# Fitting a minibinder to a charged helical surface

How does a small protein grip a surface crowded with charge? This site, on a bacterial DUF615 domain-containing protein, mixes arginines, lysines and histidines with a few glutamates and nonpolar side chains. Water already solvates charged groups well, so a binder must compensate for whatever water it displaces.

Target sequence: MTEKISRSALKRRFKDEESAAQELSLLTDKDLKRLPAGQAVKEEILRCRNMKGGARNRQVKHLAKIMREEDSVETILDFLTERKGSHLKANTLHREAERLRDVLINEAIEQQQYSLQAGVVWEPDWRGKDLDAIVRQYPIDEGDLRKTVFQYVKTRFHNHHREIFRIIKAAVEKNEMLKRLV

Starting binder, 70 residues: MEAIAREIIEAARRGDDRALSRLADELRERVDETDDSDLEHALFELISKIEYGPGDPDEIEAAVRRVLAQ

The predicted pose of the binder on its target:
Amino acid sequence: MTEKISRSALKRRFKDEESAAQELSLLTDKDLKRLPAGQAVKEEILRCRNMKGGARNRQVKHLAKIMREEDSVETILDFLTERKGSHLKANTLHREAERLRDVLINEAIEQQQYSLQAGVVWEPDWRGKDLDAIVRQYPIDEGDLRKTVFQYVKTRFHNHHREIFRIIKAAVEKNEMLKRLV
Amino acid sequence: MEAIAREIIEAARRGDDRALSRLADELRERVDETDDSDLEHALFELISKIEYGPGDPDEIEAAVRRVLAQ
């Protein structure tokens, strides 16, 4: 018994396949290695990478055709769906790193203001409950974090702001990796 | 997005850290405006190359191209 596919469903299918082919043309080498597709598909992805403009668009449509001929479309769509879930997780970790950075900076600014009001030289030894909580939860060197936050609040130079984020982002990612090993 | 993308590539090639920092802040505004998780991921990857990496113009340009393709 043959199931009918409507003209509208067929059009949506082809657009999904072309969108998938476009996304495949932008895979990193790491993701390309992981892609569960035949060599013909992978070689065509590499050809699409080297093209621009209208030539690339035509080659992407040809990639979609090869995916259909190989009967790998559903497997490729599943891979891209899983990768999208991976992107959502990465987005969450990035937002958390930015939030933690801002929380630390705000705490340090408050502590600097208290020291200035008290006539005390502000040092990177302030008592900070937010800093303590972060160092307890994430694999971060407390001294390095204190020094970097101190330098940013003291100077407002953007290179220190970037360094705070780099420290926290790396720690958030490392913590997530450690959870998976347990 | 195309105008911001060109500015990012130019700033990266001349090593202008101050411009890159400002442009990263503009990218964060774009993150707040989008519902598209693939665009959001591409934007965060670009922001990370600017903020985290050594400022390699080729790596930044590749990340910019991924954003534009979304």

All structures here are computed, and every outcome comes from comparing modelled interfaces, not from measurement. Each design mutates the best binder so far, called the reference.

## F44A

Phe44, on binder helix 3, lies against target Asn91, His94 and Arg95. How does F44A alter the interaction?

Prediction: It is greatly diminished, and no reliable binding pose emerges. Alanine probably leaves bare the surface that the ring covers.

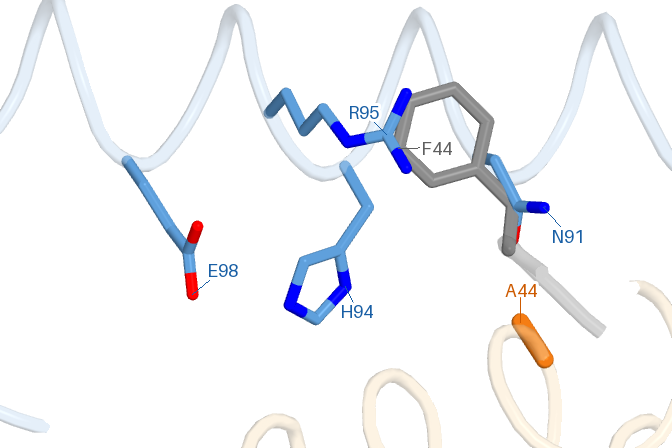
F44A beside target Asn91, His94, Arg95 and Glu98, with the old side chain gray, the new one orange and target residues blue. In every panel, a dashed line is a polar contact in that particular model; the text follows the consensus of the predictions, so the two can differ.

## R66E

Arg66, on binder helix 4, rests against target Thr28. Claim: R66E makes a better binder. Agree or disagree?

Prediction: Agree, it is expected to bind better, and R66E is carried forward. Glu66 still touches Thr28. Binder Tyr52 gains a hydrogen bond to target Arg101, and binder Glu51 trades packing on target Arg162 for a backbone hydrogen bond. A more negative binder may suit this largely positive site.

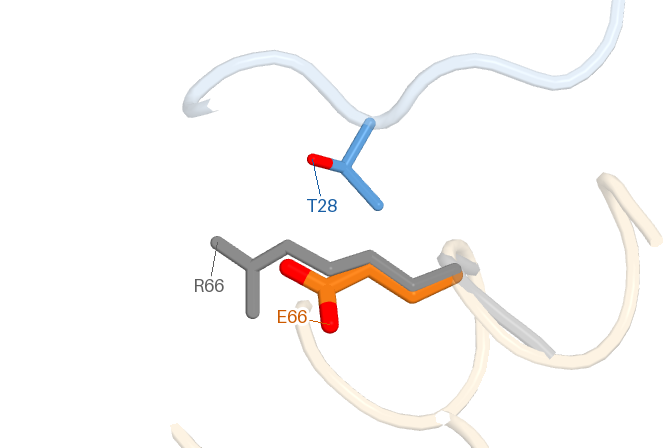
R66E near target Thr28, with the old binder laid onto the new pose.

## Y52G

Tyr52 ends binder helix 3, hydrogen bonding to target Arg101 and leaning on Arg162 and Phe165. What happens to binding with Y52G?

Prediction: Modelled binding decreases. Gly52 only grazes target Arg166, and Glu51 loses its backbone hydrogen bond, although binder Ser48 gains a hydrogen bond to target Lys169. Lost packing and a more flexible backbone are plausible causes.

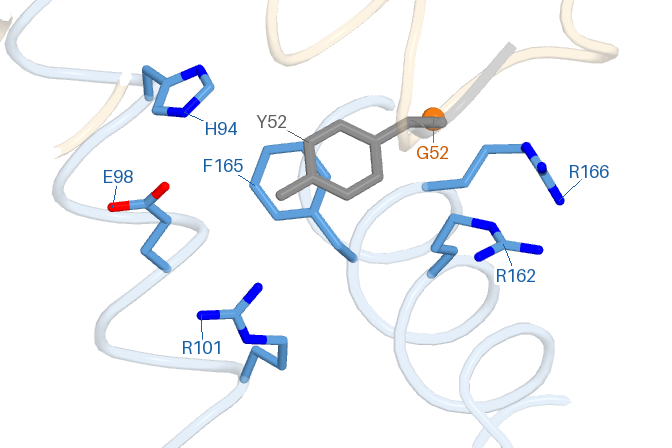
Y52G among target Arg101, Arg162, Phe165 and Arg166.

## R28F

Arg28, on binder helix 2, only brushes target Glu98. Which binds more strongly, R28F or the reference?

Prediction: The reference, by a wide computed margin, and the variant cannot be placed with confidence. So light a contact hardly explains this, though attraction between arginine and Glu98 may matter.

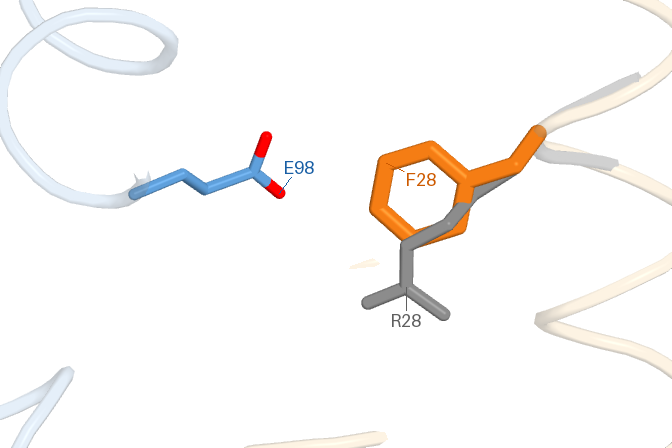
R28F near target Glu98, overlaid on the earlier design's pose.

## H41E

His41, on binder helix 3, packs against target His87 and shares a backbone hydrogen bond with Asn91. Does H41E weaken binding?

Prediction: Yes, predicted binding falls sharply, leaving the pose uncertain. A flexible, charged glutamate is probably a poor substitute for a ring against His87.

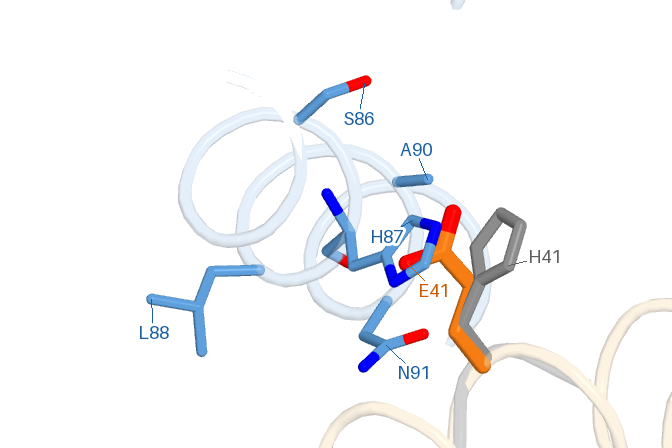
H41E near target His87, Leu88 and Asn91, overlaid on the earlier pose.

## E51T

Glu51, on binder helix 3, shares a backbone hydrogen bond with target Arg162. Is there any binding penalty from E51T?

Prediction: Yes, a large predicted penalty, with no dependable pose. A backbone bond alone does not explain it. Threonine removes a negative charge near target arginines and is less suited to helices, either of which could contribute.

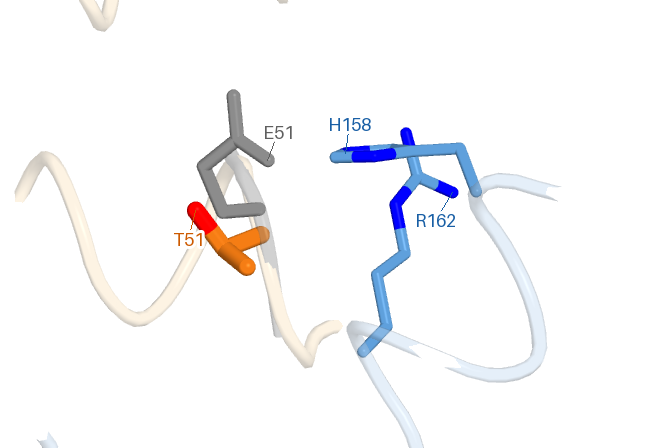
E51T near target His158 and Arg162, overlaid on the earlier pose.

## H41I

Isoleucine is a nonpolar alternative to binder His41, which contacts target His87 and Asn91. How does H41I alter the interaction?

Prediction: It is greatly diminished, and the modelled complex is unreliable. Since both glutamate and isoleucine fare badly, histidine's flat, polar ring may be what fits here.

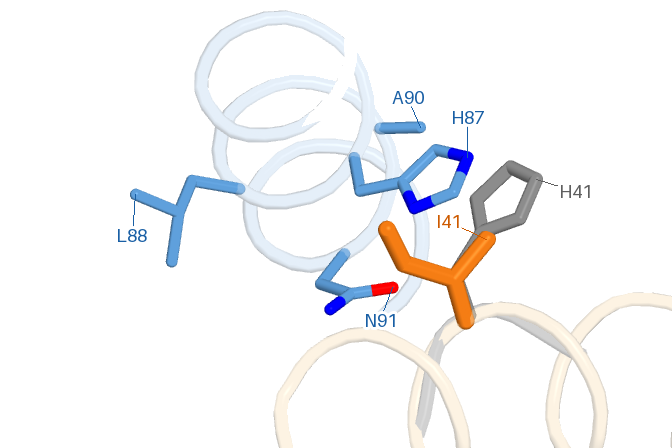
H41I near target His87, Ala90 and Asn91, overlaid on the earlier pose.

## E51Y

This mutation puts an aromatic ring in place of binder Glu51, next to target Arg162. Claim: E51Y binds better than the reference. Agree or disagree?

Prediction: Disagree; it is expected to bind far worse, with no convincing pose. Threonine and tyrosine differ in shape but are both neutral, which points to the lost negative charge as a likely cause.

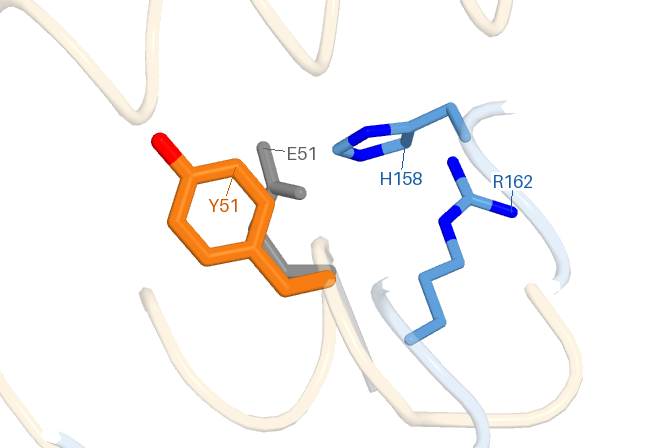
E51Y near target His158 and Arg162, overlaid on the earlier pose.

## Q70R

Gln70, the binder's C-terminal residue, makes glancing contact with target Leu26 and Arg83. What happens to binding with Q70R?

Prediction: Computed binding increases, and Q70R joins R66E in the reference. Arg70 forms a salt bridge with target Glu23 and packs against Leu26, while binder Asp17 gains a salt bridge to target Arg162. Arginine seems to serve two neighbours, offering its charged tip to the acid and its hydrocarbon stem to the leucine.

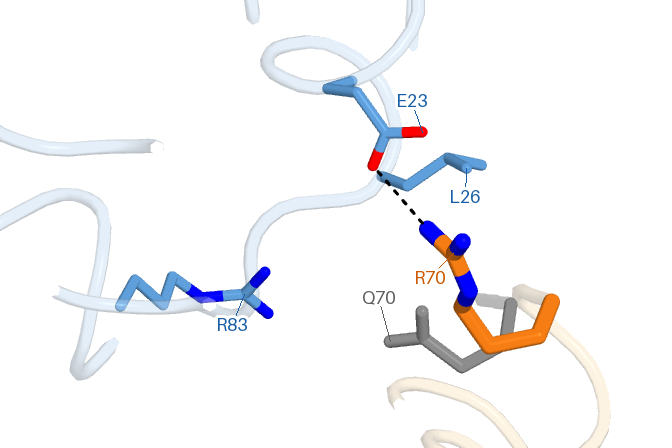
Q70R beside target Glu23, Leu26 and Arg83.

## Y52D

Binder Tyr52 now hydrogen bonds to target Glu98 and Arg101, lies against Arg162 and Phe165, and has a backbone hydrogen bond with Arg166. Which binds more strongly, Y52D or the reference?

Prediction: The reference is modelled as far stronger. Asp52 touches only Arg166, and the Asp17 salt bridge disappears. A short carboxylate probably makes a poor partner for Phe165, even with arginines nearby.

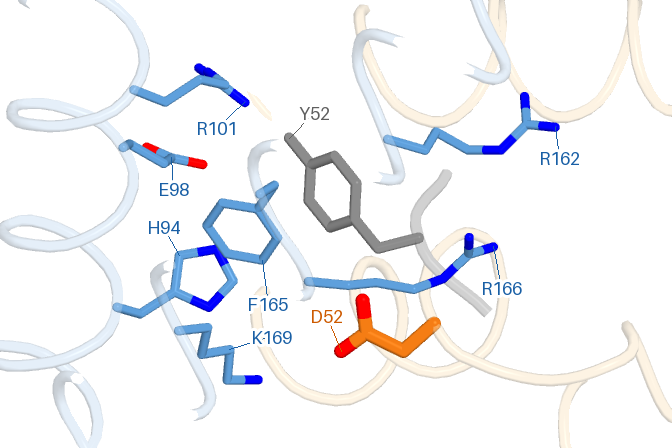
Y52D among target Glu98, Arg101, Arg162, Phe165 and Arg166.

## E40P, Y52D and A69V

Glu40, on binder helix 3, touches target Asn91 and forms a salt bridge with Arg95. Binder Tyr52 has the contacts just described, and Ala69, on binder helix 4, skims target Leu26. Do E40P, Y52D and A69V together weaken binding?

Prediction: Yes, expected binding drops steeply and no trustworthy pose remains. Y52D is already costly alone, and proline may distort helix 3, but the separate effects of E40P and A69V are unknown.

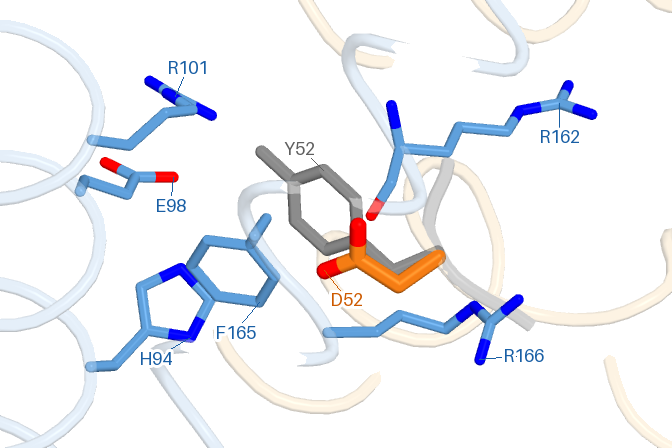
Y52D in the triple mutant near target Arg101, Phe165 and Arg166, overlaid on the earlier pose.

## E40D

Aspartate keeps the charge of binder Glu40, the partner of target Asn91 and Arg95, but is one methylene shorter. Is there any penalty from E40D?

Prediction: Yes, a heavy computed penalty, and the binder's placement becomes doubtful. Glutamate's reach toward Arg95, or its greater preference for helices, may matter beyond its charge.

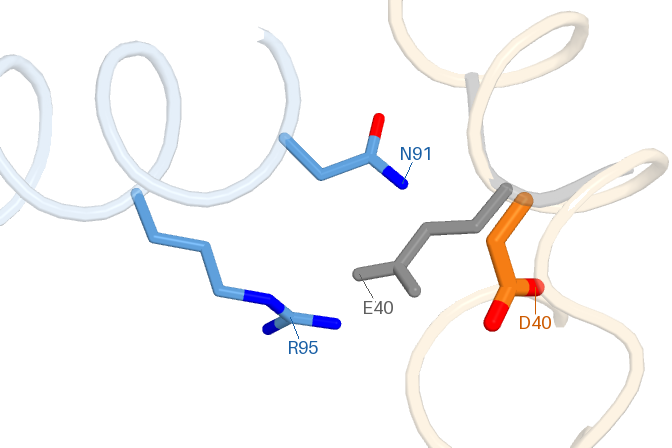
E40D near target Asn91 and Arg95, overlaid on the earlier pose.

## S48M

Ser48, on binder helix 3, lightly touches target His94 and Lys169. How does S48M alter the interaction?

Prediction: It is greatly diminished, with no well-defined complex. Methionine may be too bulky for this space; light contact need not mean spare room.

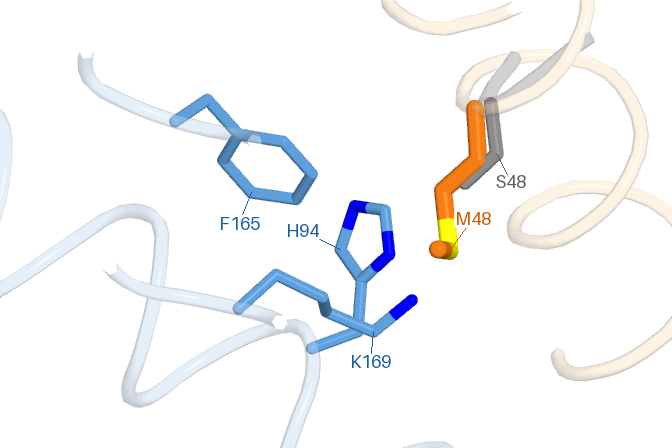
S48M near target His94, Phe165 and Lys169, overlaid on the earlier pose.

## V31H

Val31, on binder helix 2, just reaches target Arg95. Claim: V31H improves on the reference. Agree or disagree?

Prediction: Disagree; modelled binding is far worse and the pose is unresolved. The contacts do not explain why, though a larger, polar ring might disturb packing between the binder's own helices.

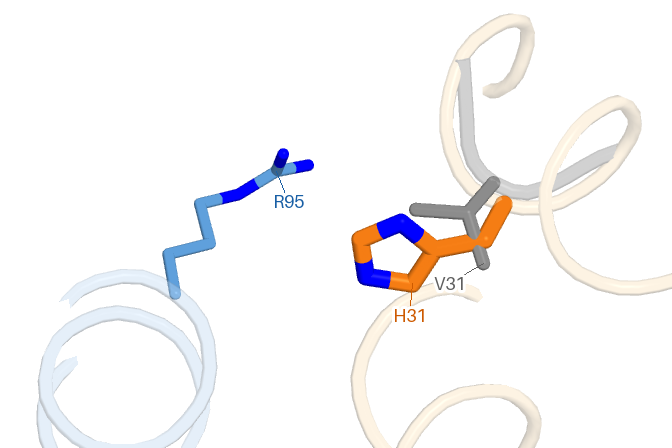
V31H near target Arg95, overlaid on the earlier pose.

## S37V

Ser37, early in binder helix 3, touches target Leu88 and shares a backbone hydrogen bond with Asn91. What happens to binding with S37V?

Prediction: Computed binding increases, and S37V is kept. Val37 retains both contacts and also packs against target Lys84 and His87. Its methyl groups probably suit the leucine and the lysine's stem better than a hydroxyl does.

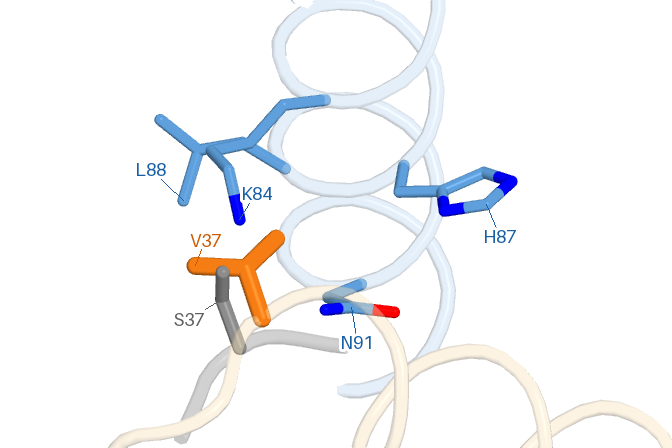
S37V beside target Lys84, His87, Leu88 and Asn91.

## I4L, S21F and Y52A

In the binder, Ile4 on helix 1 has no consistent target contact, Ser21 on helix 2 grazes target His158, and Tyr52 contacts target Glu98, Arg101, Arg162, Phe165 and Arg166. Which binds more strongly, the reference or a design with I4L, S21F and Y52A?

Prediction: The variant is modelled as stronger, and all three mutations are carried forward. Phe21 lies against target His158, His161 and Arg162, while Leu4 still has no steady contact. Ala52 loses tyrosine's side-chain hydrogen bonds but keeps the Phe165 packing and the backbone bond with Arg166. Binder Asp17, Ile47 and Ile50 gain contacts with target His158, His94 and Arg162, respectively. The new ring may offset the lost one, but no mutation can be credited individually.

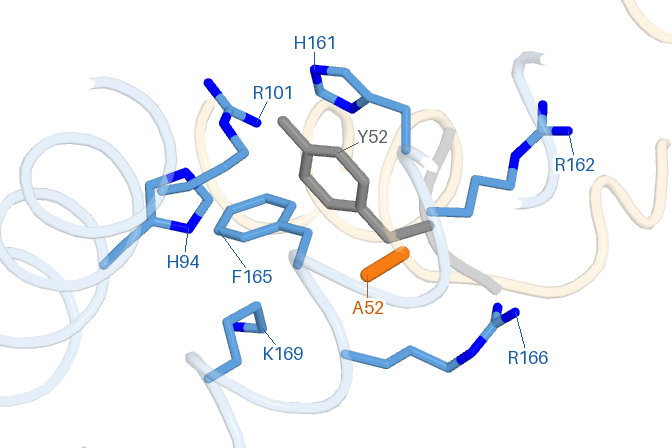
Y52A among target Arg101, Arg162, Phe165 and Arg166.

## A52L

Binder Ala52 touches target Phe165 and shares a backbone hydrogen bond with Arg166. Is there any penalty from A52L?

Prediction: None is expected, and no bonus either, so the reference stays. Leu52 adds packing against target Arg166 and Lys169. Target His94 gains a hydrogen bond with binder Ser48 but loses its packing with binder Ile47. These changes may roughly cancel.

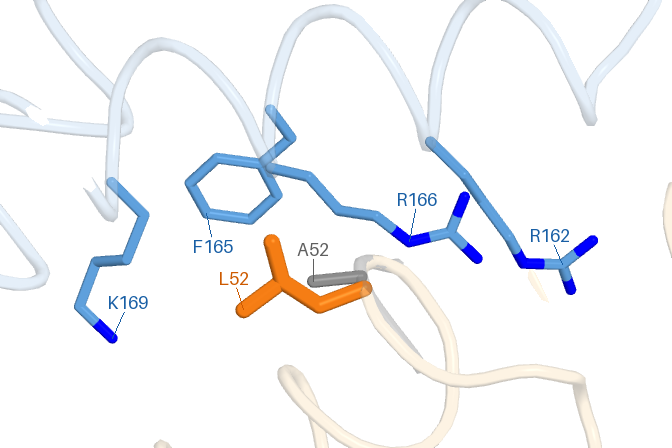
A52L beside target Arg162, Phe165, Arg166 and Lys169.

## The resulting design

The best design carries I4L, S21F, S37V, Y52A, R66E and Q70R. It is predicted to bind far better than the starting binder, through a confidently modelled interface.

Final sequence: MEALAREIIEAARRGDDRALFRLADELRERVDETDDVDLEHALFELISKIEAGPGDPDEIEAAVREVLAR

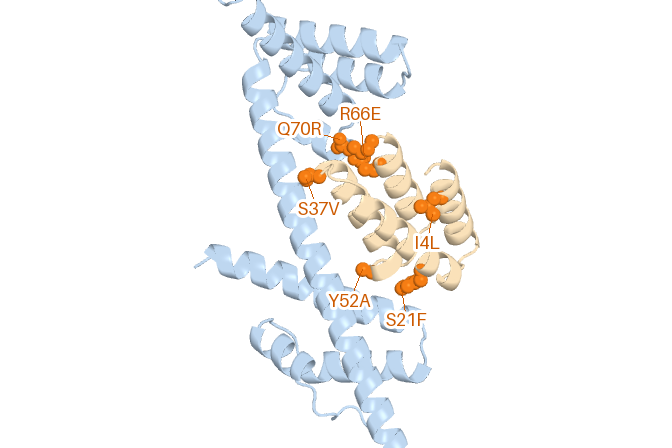
The final complex, with the target pale blue, the binder pale orange and side chains that differ from the start as orange spheres.

## What this target wants from a binder

The predictions favor an interface built on binder helix 3: a small nonpolar valine at 37 against target Lys84, His87 and Leu88, histidine at 41 against target His87, and phenylalanine at 44 across target Asn91, His94 and Arg95. Phenylalanine at binder position 21 extends the packing to target His158 and His161, though it is tested only in combination. Position 52 appears to need a side chain that reaches target Phe165, with alanine and leucine about equal in the final background.

Around this packing, the predictions favor well-placed charges. In the final model, binder Asp17, Asp38, Glu40 and Glu51 pair with target Arg162, Lys84, Arg95 and Arg101, respectively, while binder Arg28 and Arg70 pair with target Glu98 and Glu23. Glutamate is preferred to arginine at binder position 66.

In the binder, the predictions argue against removing the rings at 41 and 44, shortening Glu40, replacing Arg28 or Glu51 with neutral residues, and putting glycine or aspartate at 52. They also disfavor histidine at 31 and methionine at 48, even though the smaller residues there scarcely touch the target.